Side-chain replacements in a minibinder for an arsenate reductase chaperone

A cysteine on an exposed strand marks this site on the respiratory arsenate reductase cytoplasmic chaperone from Bacillaceae. Beside it lies a tyrosine-rich helix, with charged residues nearby. All structures and binding effects here are computed rather than measured, and may be mistaken.

Target sequence: MVTMQTDSLISKRAEIYRLLSLMYKEPGEDLSLFVHLLKETLKEMDDEALLKISDEMNGIVADENQSLTDYEIEYARLFVGPFKLLAPPYSSIYLEDKWEVMGRSTQTIESFYQRGGLCVQSMHSKPADHISIQFEFIYYLNYKLIETGDLEYLELQKEFLYRILTHWIPKFNAAIQEHAELAIYKHLGNLTERFIQLDYSSL

Starting 83-residue binder: MEELLEKHREKILEMVKEIKASGEDKPTLLSSDRDKLPFPLFVESDVKKGRYKVTFIDDDEIAIMEYNDDLKLVKYEEKKKKR

Structure prediction before any mutation:
């Protein structure tokens, strides 16, 4: 009984991490689907603030006057612009205390991935410390926890949240709030920060 | 589910090719740094045996596929999630 209830909570957490990972990638025609699925999942998690933010996001993406091109331009400006570091979605930018050379914090994250069983030497289109990869990592750990019952996958998540996500996500969201021009990304940032805080507190 | 996975077959095979190039014996590769898949998938491998287990999870179902070294599908299974 406790195991069945735990698996359901784990599945809901995993779905949120999957959707957040997708929403920090370049926006496509499926953005409105992801926002819808996020709301449906959050209905089951009993947090009114997260649900309210997801409601506002759904209203924005349903607006037929909002074009995909507008989202693509903002995404590129906010998250990708290499000359002006507005809100780069890479933990190494924000982890000053764990930073001695640019690669050090990335090496720490890669060691987490290796501890989870991932192929460290595989080629990726994005640096290993990109937010979307970090969230997919949590999603993967939850799937392996459910599949295997091995509590090491839960302990690894707790450690990753403690040492990595809780330290940099608030700083990342602060940069989003300062620099974002489209409300959808302001809401995404706020939803992300609140979710990470609640998730860490619940483990 | 089978139709969705066939739609994304080319990406799955790209991931298998990357695994074979990695030089590792039993690597696992996640899909999140690839094209925009609506649901994550991962490939768990045994390169010496030439077997590649692809697991695809959506809200209600789990699909498990095995490919061989010739990149041919040799097993396919769908399961409902228990919860």
């Amino acid at each position: 009984m406790v195991t069945m209830q735990t698996d359901s909570l784990i599945s809901k957490r995993a779905e949120i991490y999957r959707l957040l990972s997708l929403m920090y990638k370049e926006p496509g025609e499926d953005l409105s689907l992801f926002v819808h699925l996020l709301k449906e999942t959050l209905k089951e998690m009993d947090d009114e603030a997260l649900l309210k933010i997801s409601d506002e996001m759904n209203g924005i993406v349903a607006d037929e006057n909002q074009s995909l091109t507008d989202y693509e331009i903002e995404y590129a400006r906010l998250f990708v612009g290499p000359f002006k570091l507005l809100a780069p979605p890479y933990s190494s930018i924000y982890l000053e205390d764990k930073w001695e050379v640019m690669g050090r914090s990335t090496q720490t994250i890669e060691s987490f991935y290796q501890r989870g069983g991932l192929c460290v030497q595989s080629m990726h289109s994005k640096p290993a410390d990109h937010i979307s990869i970090q969230f997919e990592f949590i999603y993967y750990l939850n799937y392996k926890l459910i599949e295997t019952g091995d509590l090491e996958y839960l302990e690894l998540q707790k450690e990753f949240l403690y040492r990595i996500l809780t330290h940099w996500i608030p700083k990342f969201n602060a940069a989003i709030q300062e620099h974002a021009e489209l409300a959808i990304y302001k809401h995404l940032g706020n939803l992300t920060e609140r979710f990470i805080q609640l998730d860490y507190s619940s483990l | 589910m089978e139709e969705l996975l066939e739609k994304h077959r080319e990406k799955i095979l790209e991931m298998v090719k990357e695994i074979k190039a990695s030089g590792e014996d039993k690597p696992t590769l996640l899909s999140s740094d690839r094209d925009k898949l609506p649901f994550p998938l991962f490939v768990e491998s045994d390169v010496k045996k030439g077997r590649y287990k692809v697991t695809f999870i959506d809200d209600d179902e789990i699909a498990i596929m095995e490919y061989n070294d010739d990149l041919k599908l040799v097993k396919y299974e769908e399961k409902k999630k228990k919860r």

Initially, the binder's first strand pairs with that cysteine, target C119, while its second and third strands cover target Y139, Y140 and Y143. Each mutant is made from and compared with the template, the best design so far. Replacements are always in the binder.

1. What does L37R/P40R do? Predicted binding is reduced. Binder loop residue L37 grazes target L22, and P40 in strand 2 rests against target R18 and Y139. The mutant cannot be placed reliably, but arginine near target R18 could bring charge repulsion.

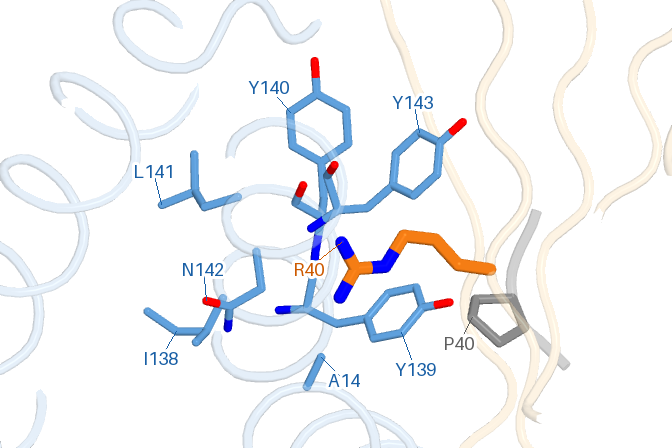
P40R overlaid on the earlier pose near target Y139, Y140 and Y143, with the old side chain gray, the new one orange and target residues blue. These views use one predicted model apiece and draw its polar contacts as dashes; a bond that most other predictions lack is treated as absent in the text.

2. How does L41R/T55F fare? It gives a predicted loss, with no dependable pose. In the template, L41 in strand 2 brushes target E136, and T55 in strand 3 meets target Y143. Either larger side chain might disturb the sheet's fit.

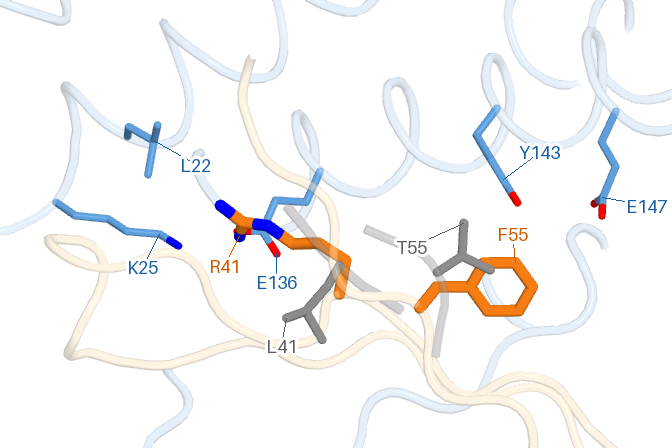
L41R/T55F with target L22, K25, E136, Y143 and E147.

3. What follows from R34G/F39L? The mutant is less likely to bind, by the model, and its placement is uncertain. The template's R34 skims target M123, H124 and S125, while its F39 lies against target R18. Glycine may loosen this binder loop, or leucine may cover the target arginine less well.

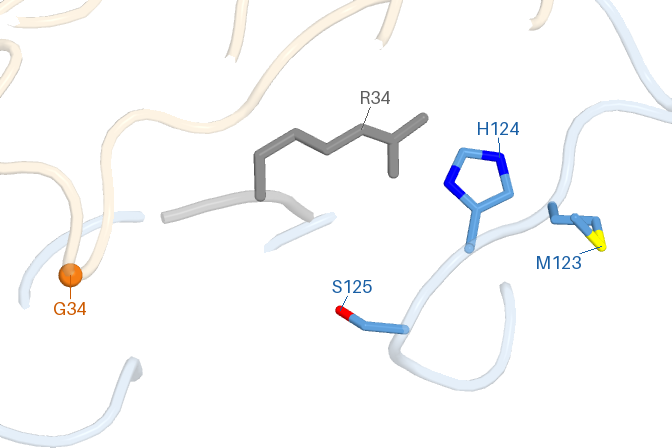
R34G overlaid on the earlier pose beside target M123, H124 and S125.

4. What is the effect of P27A/K79E? Predicted binding is improved, and this becomes the template. In strand 1, A27 keeps proline's contact with target C119, and binder T28 gains a hydrogen bond to target Y140. In strand 5, E79 just reaches target Y143, where lysine had no steady partner. A small residue with a free backbone amide may suit strand 1, though neither replacement is tested alone.

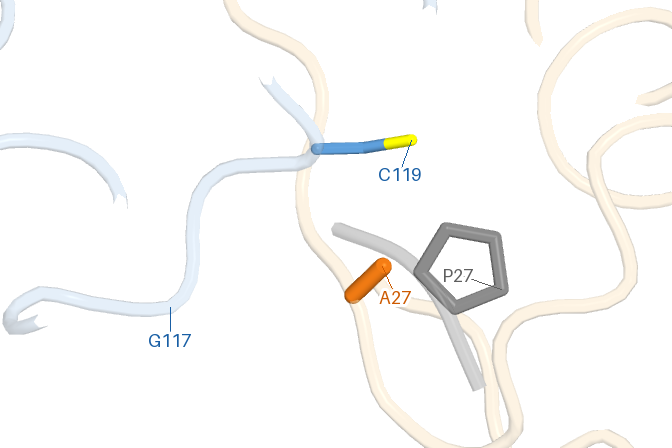
P27A beside target G117 and C119.

5. What happens with R34Y/L41H? There is a large predicted loss. The template's R34 now leans on target H124, and its L41 only brushes target E136. With no reliable mutant pose, these modest contacts leave the size of the loss unexplained.

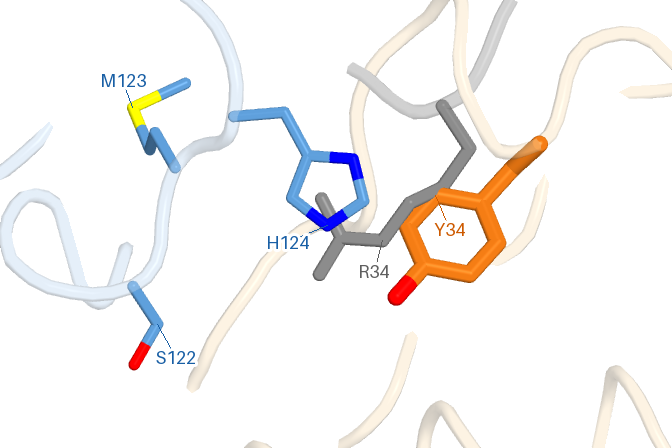
R34Y overlaid on the earlier pose near target S122, M123 and H124.

6. How does R34D/L37D compare? Predicted binding is reduced. Binder position 34 loses target H124, and position 37 trades a backbone hydrogen bond to target K25 for a faint contact with target M123. The binder shifts, perhaps because two more carboxylates suit its already aspartate-rich loop poorly.

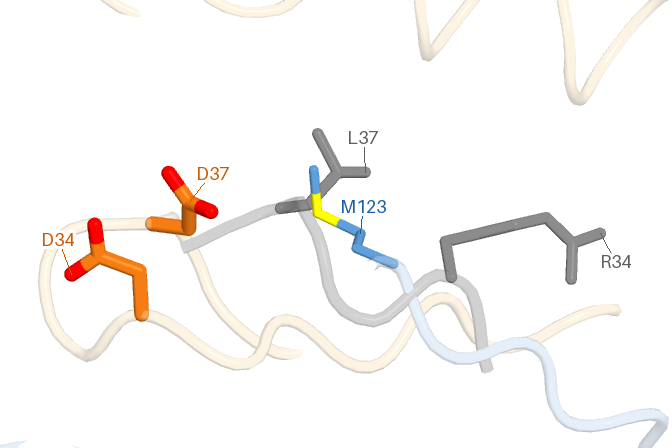
R34D/L37D near target M123, with the old binder overlaid on the new pose.

7. What comes of L41A/E79F? The model finds binding much less likely and offers no trustworthy pose. The original side chains make only glancing contacts, with target E136 and Y143 respectively. Binder L41 might instead support the fold, which would fit all three losses involving it.

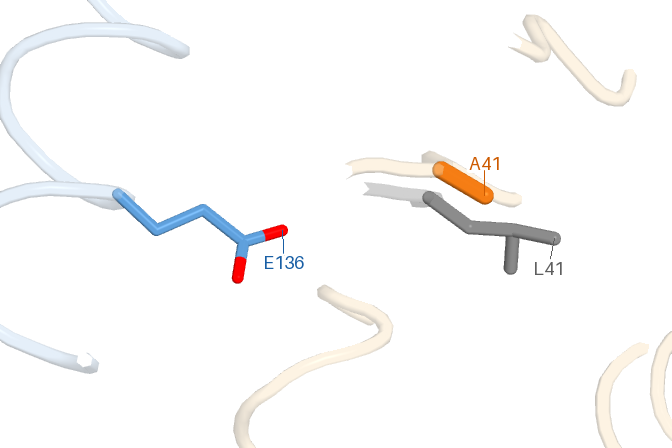
L41A with target E136.

8. What does T55V/D59N change? It brings a predicted gain and becomes the template. Binder V55 keeps the contact with target Y143, with a methyl in place of a hydroxyl. Loop residue N59 swaps a salt bridge to target R18 for a hydrogen bond and stays against target L37. Better nonpolar packing or less negative charge near target E15 could be responsible.

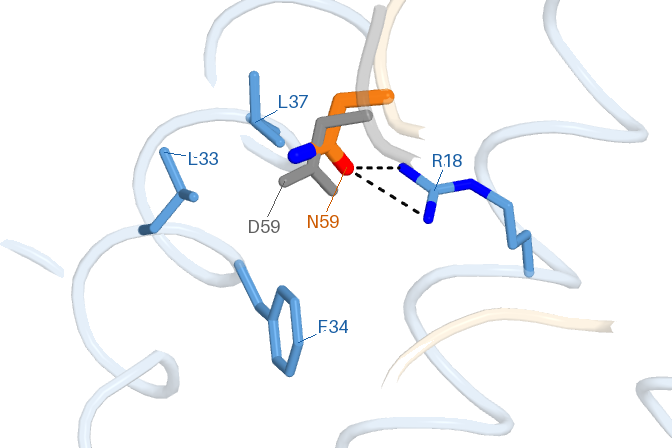
D59N among target R18, L33, F34 and L37.

9. Where does S22D/R34L lead? It leads to a predicted loss. Binder position 22, in helix 1, exchanges light contacts with target C119 and S122 for one with Q121. Binder L34 lacks arginine's backbone hydrogen bond to target S125, and the pose moves, suggesting a less secure loop.

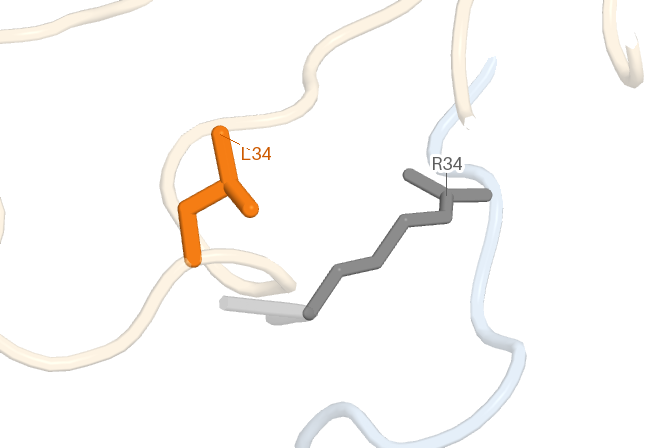
R34L, with the old binder overlaid on the new pose and no target residue near enough to draw.

10. What about A27Y/F39D? Predicted binding is sharply reduced, and the pose is unresolved. The template's A27 lightly meets target G117 and C119, and its F39 grazes target L22. Tyrosine may crowd the paired strands, while aspartate would put charge beside a nonpolar surface.

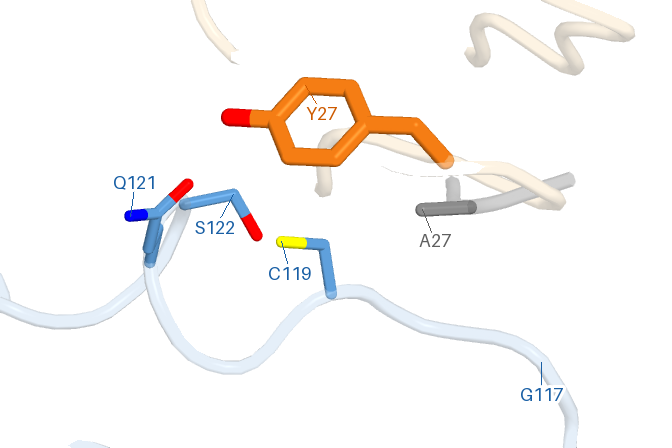
A27Y with target G117, C119, Q121 and S122.

11. How does S22E/F39W perform? It is less likely to bind, by the model. Binder position 22 again moves from target C119 and S122 toward Q121, and W39 only skims target R18 and L22. The binder shifts, and the larger ring apparently adds little useful packing.

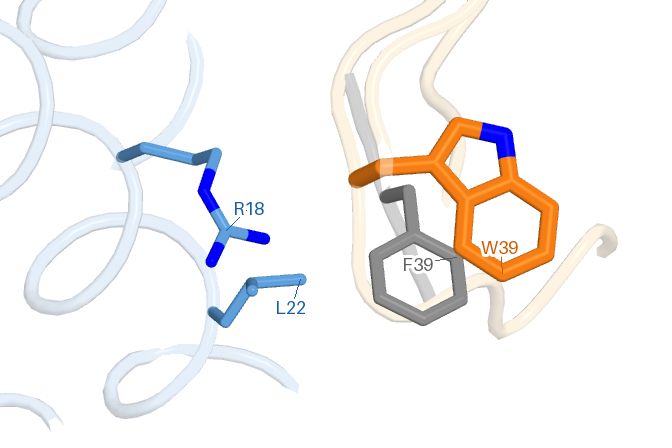
F39W beside target R18 and L22.

12. What results from L30T/R83G? The predicted loss is large. In strand 1, binder L30 nestles among target L118, E136, F137 and Y140. Threonine keeps L118 and hydrogen-bonds to E136 but loses both aromatic partners. Binder position 83 has no steady contact before or after, so lost hydrophobic packing is the likelier cause.

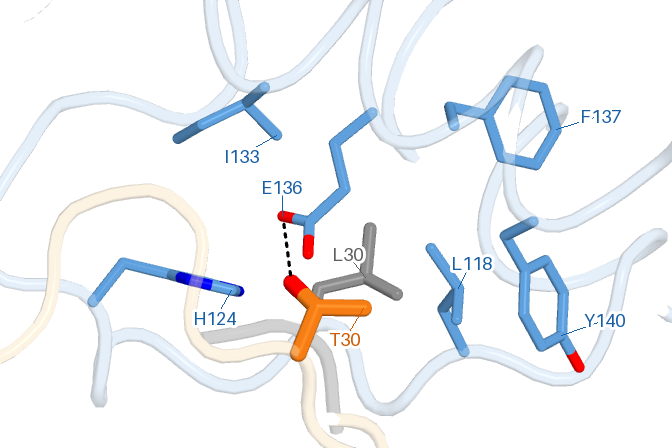
L30T among target L118, E136, F137 and Y140.

13. What does K53F/R83H do? Predicted binding falls steeply, with no reliable placement. Phenylalanine in strand 3 cannot keep binder K53's salt bridge to target E147. Since the template's terminal R83 has no stable partner, that missing bridge is a plausible explanation.

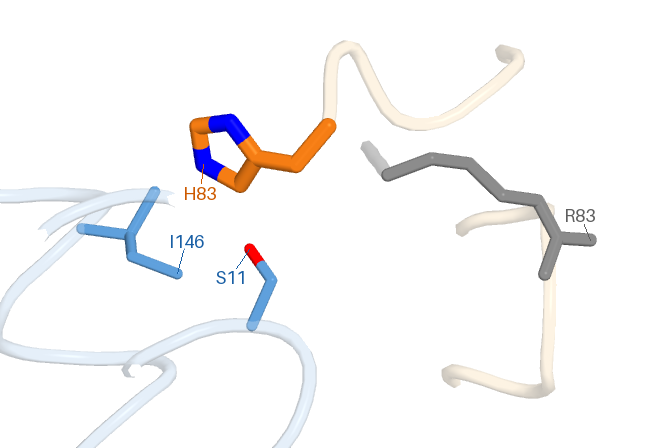
R83H with target S11 and I146.

14. How does D35P/P40L fare? Predicted binding is greatly improved, making this the template. Binder P35 brushes target E26 and H124, where aspartate had no steady contact. Binder L40 sits against target E136 and Y139, whereas proline met R18 and E136. The strand pairing slides too, as binder A27 takes over T28's backbone bond to target G117 and also bonds to C119. Proline may stiffen the loop while leucine fills out strand 2, but their contributions cannot be separated.

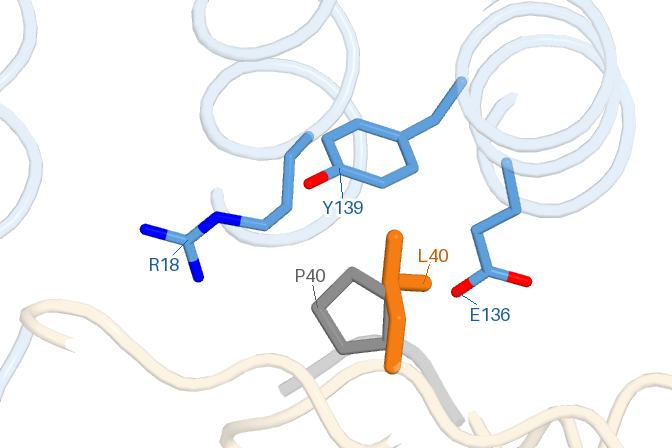
P40L with target R18, E136 and Y139.

15. What follows from K53S/N59W? The mutant is far less likely to bind, by the model. Serine loses the salt bridge to target E147. Tryptophan lies against target L33 and L37 but gives up the hydrogen bond to target R18. The strand pairing slips back, suggesting that added bulk does not make up for these polar links.

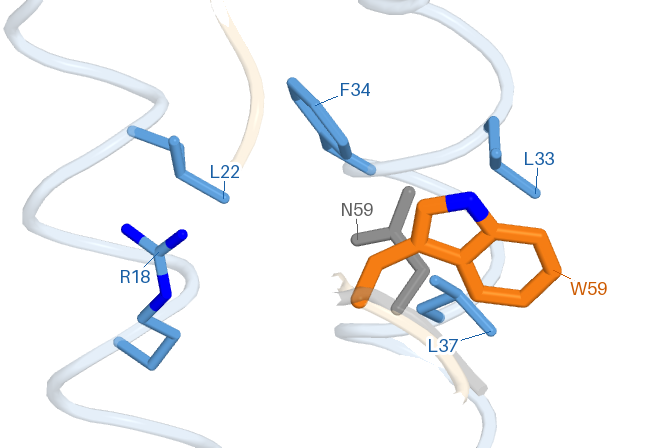
N59W among target R18, L22, L33, F34 and L37.

16. What happens with E18R/L29K? A large predicted loss follows. In helix 1, binder position 18 switches its hydrogen bond from target Q121 to H124. The template's L29 contacts target L118 and E136 and pairs with the backbone of C119 and Q121, whereas lysine merely grazes target S122 in a shifted pose. This sheltered position probably disfavors charge.

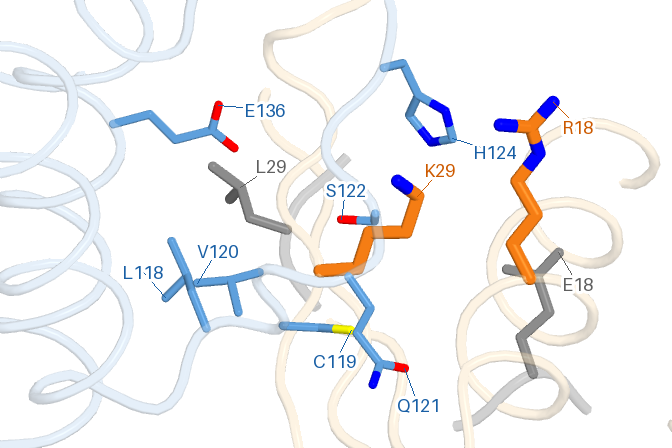
E18R/L29K with target L118, C119, Q121, S122, H124 and E136.

17. How does I57F/E79N compare? Predicted binding is strongly reduced. In strand 3, F57 keeps isoleucine's contact with target Y139 and adds R18, while binder N79 loses target T3. The binder loop at 32–34 loses contacts with target M123, K25 and H124, possibly because the larger ring alters the fit.

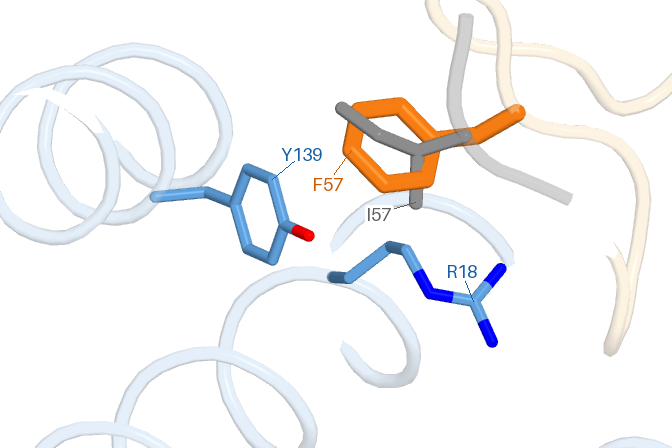
I57F beside target R18 and Y139.

18. What is the effect of V55M/I57G? The model makes binding much less likely. Methionine reaches target Y139 as well as Y143, but glycine loses isoleucine's hold on Y139. The pose shifts and loop contacts fall away, so methionine apparently cannot compensate for a gap or a more flexible strand.

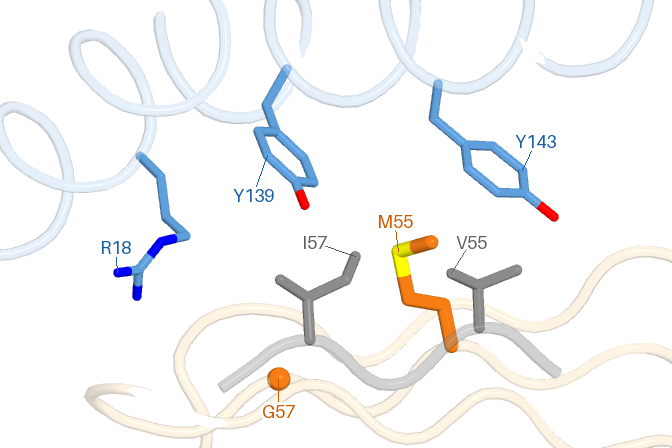
V55M/I57G with target R18, Y139 and Y143.

The best design overall is mutant 14, carrying P27A/D35P/P40L/T55V/D59N/K79E. Its predicted binding is greatly improved over the start, and its interface is modelled with confidence.

Final sequence: MEELLEKHREKILEMVKEIKASGEDKATLLSSDRPKLPFLLFVESDVKKGRYKVVFIDNDEIAIMEYNDDLKLVKYEEEKKKR

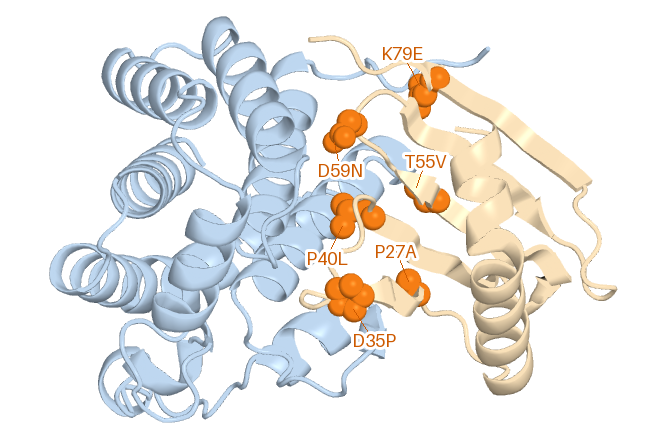
The final complex, with the target pale blue, the binder pale orange and side chains that differ from the start as orange spheres.

The predictions favor a binder strand whose positions 27, 29 and 31 pair with the target backbone from G117 to M123, with a small residue at 27 and leucine facing target L118. They favor nonpolar cover for target Y139, Y140 and Y143, supplied by binder L40, F42, V55 and I57. Polar links surround this patch: binder K53 to target E147, binder E44 to target K144, and binder N59 to target R18. The preferred binder loop keeps R34 and has proline at 35.

Because replacements come in pairs, the cautions are tentative. The predictions argue against polar side chains at binder positions 29 and 30, aromatic bulk at 27, 55, 57 or 59, glycine at 57, extra acidic residues in the loop at 34–39, and giving up L41 or K53.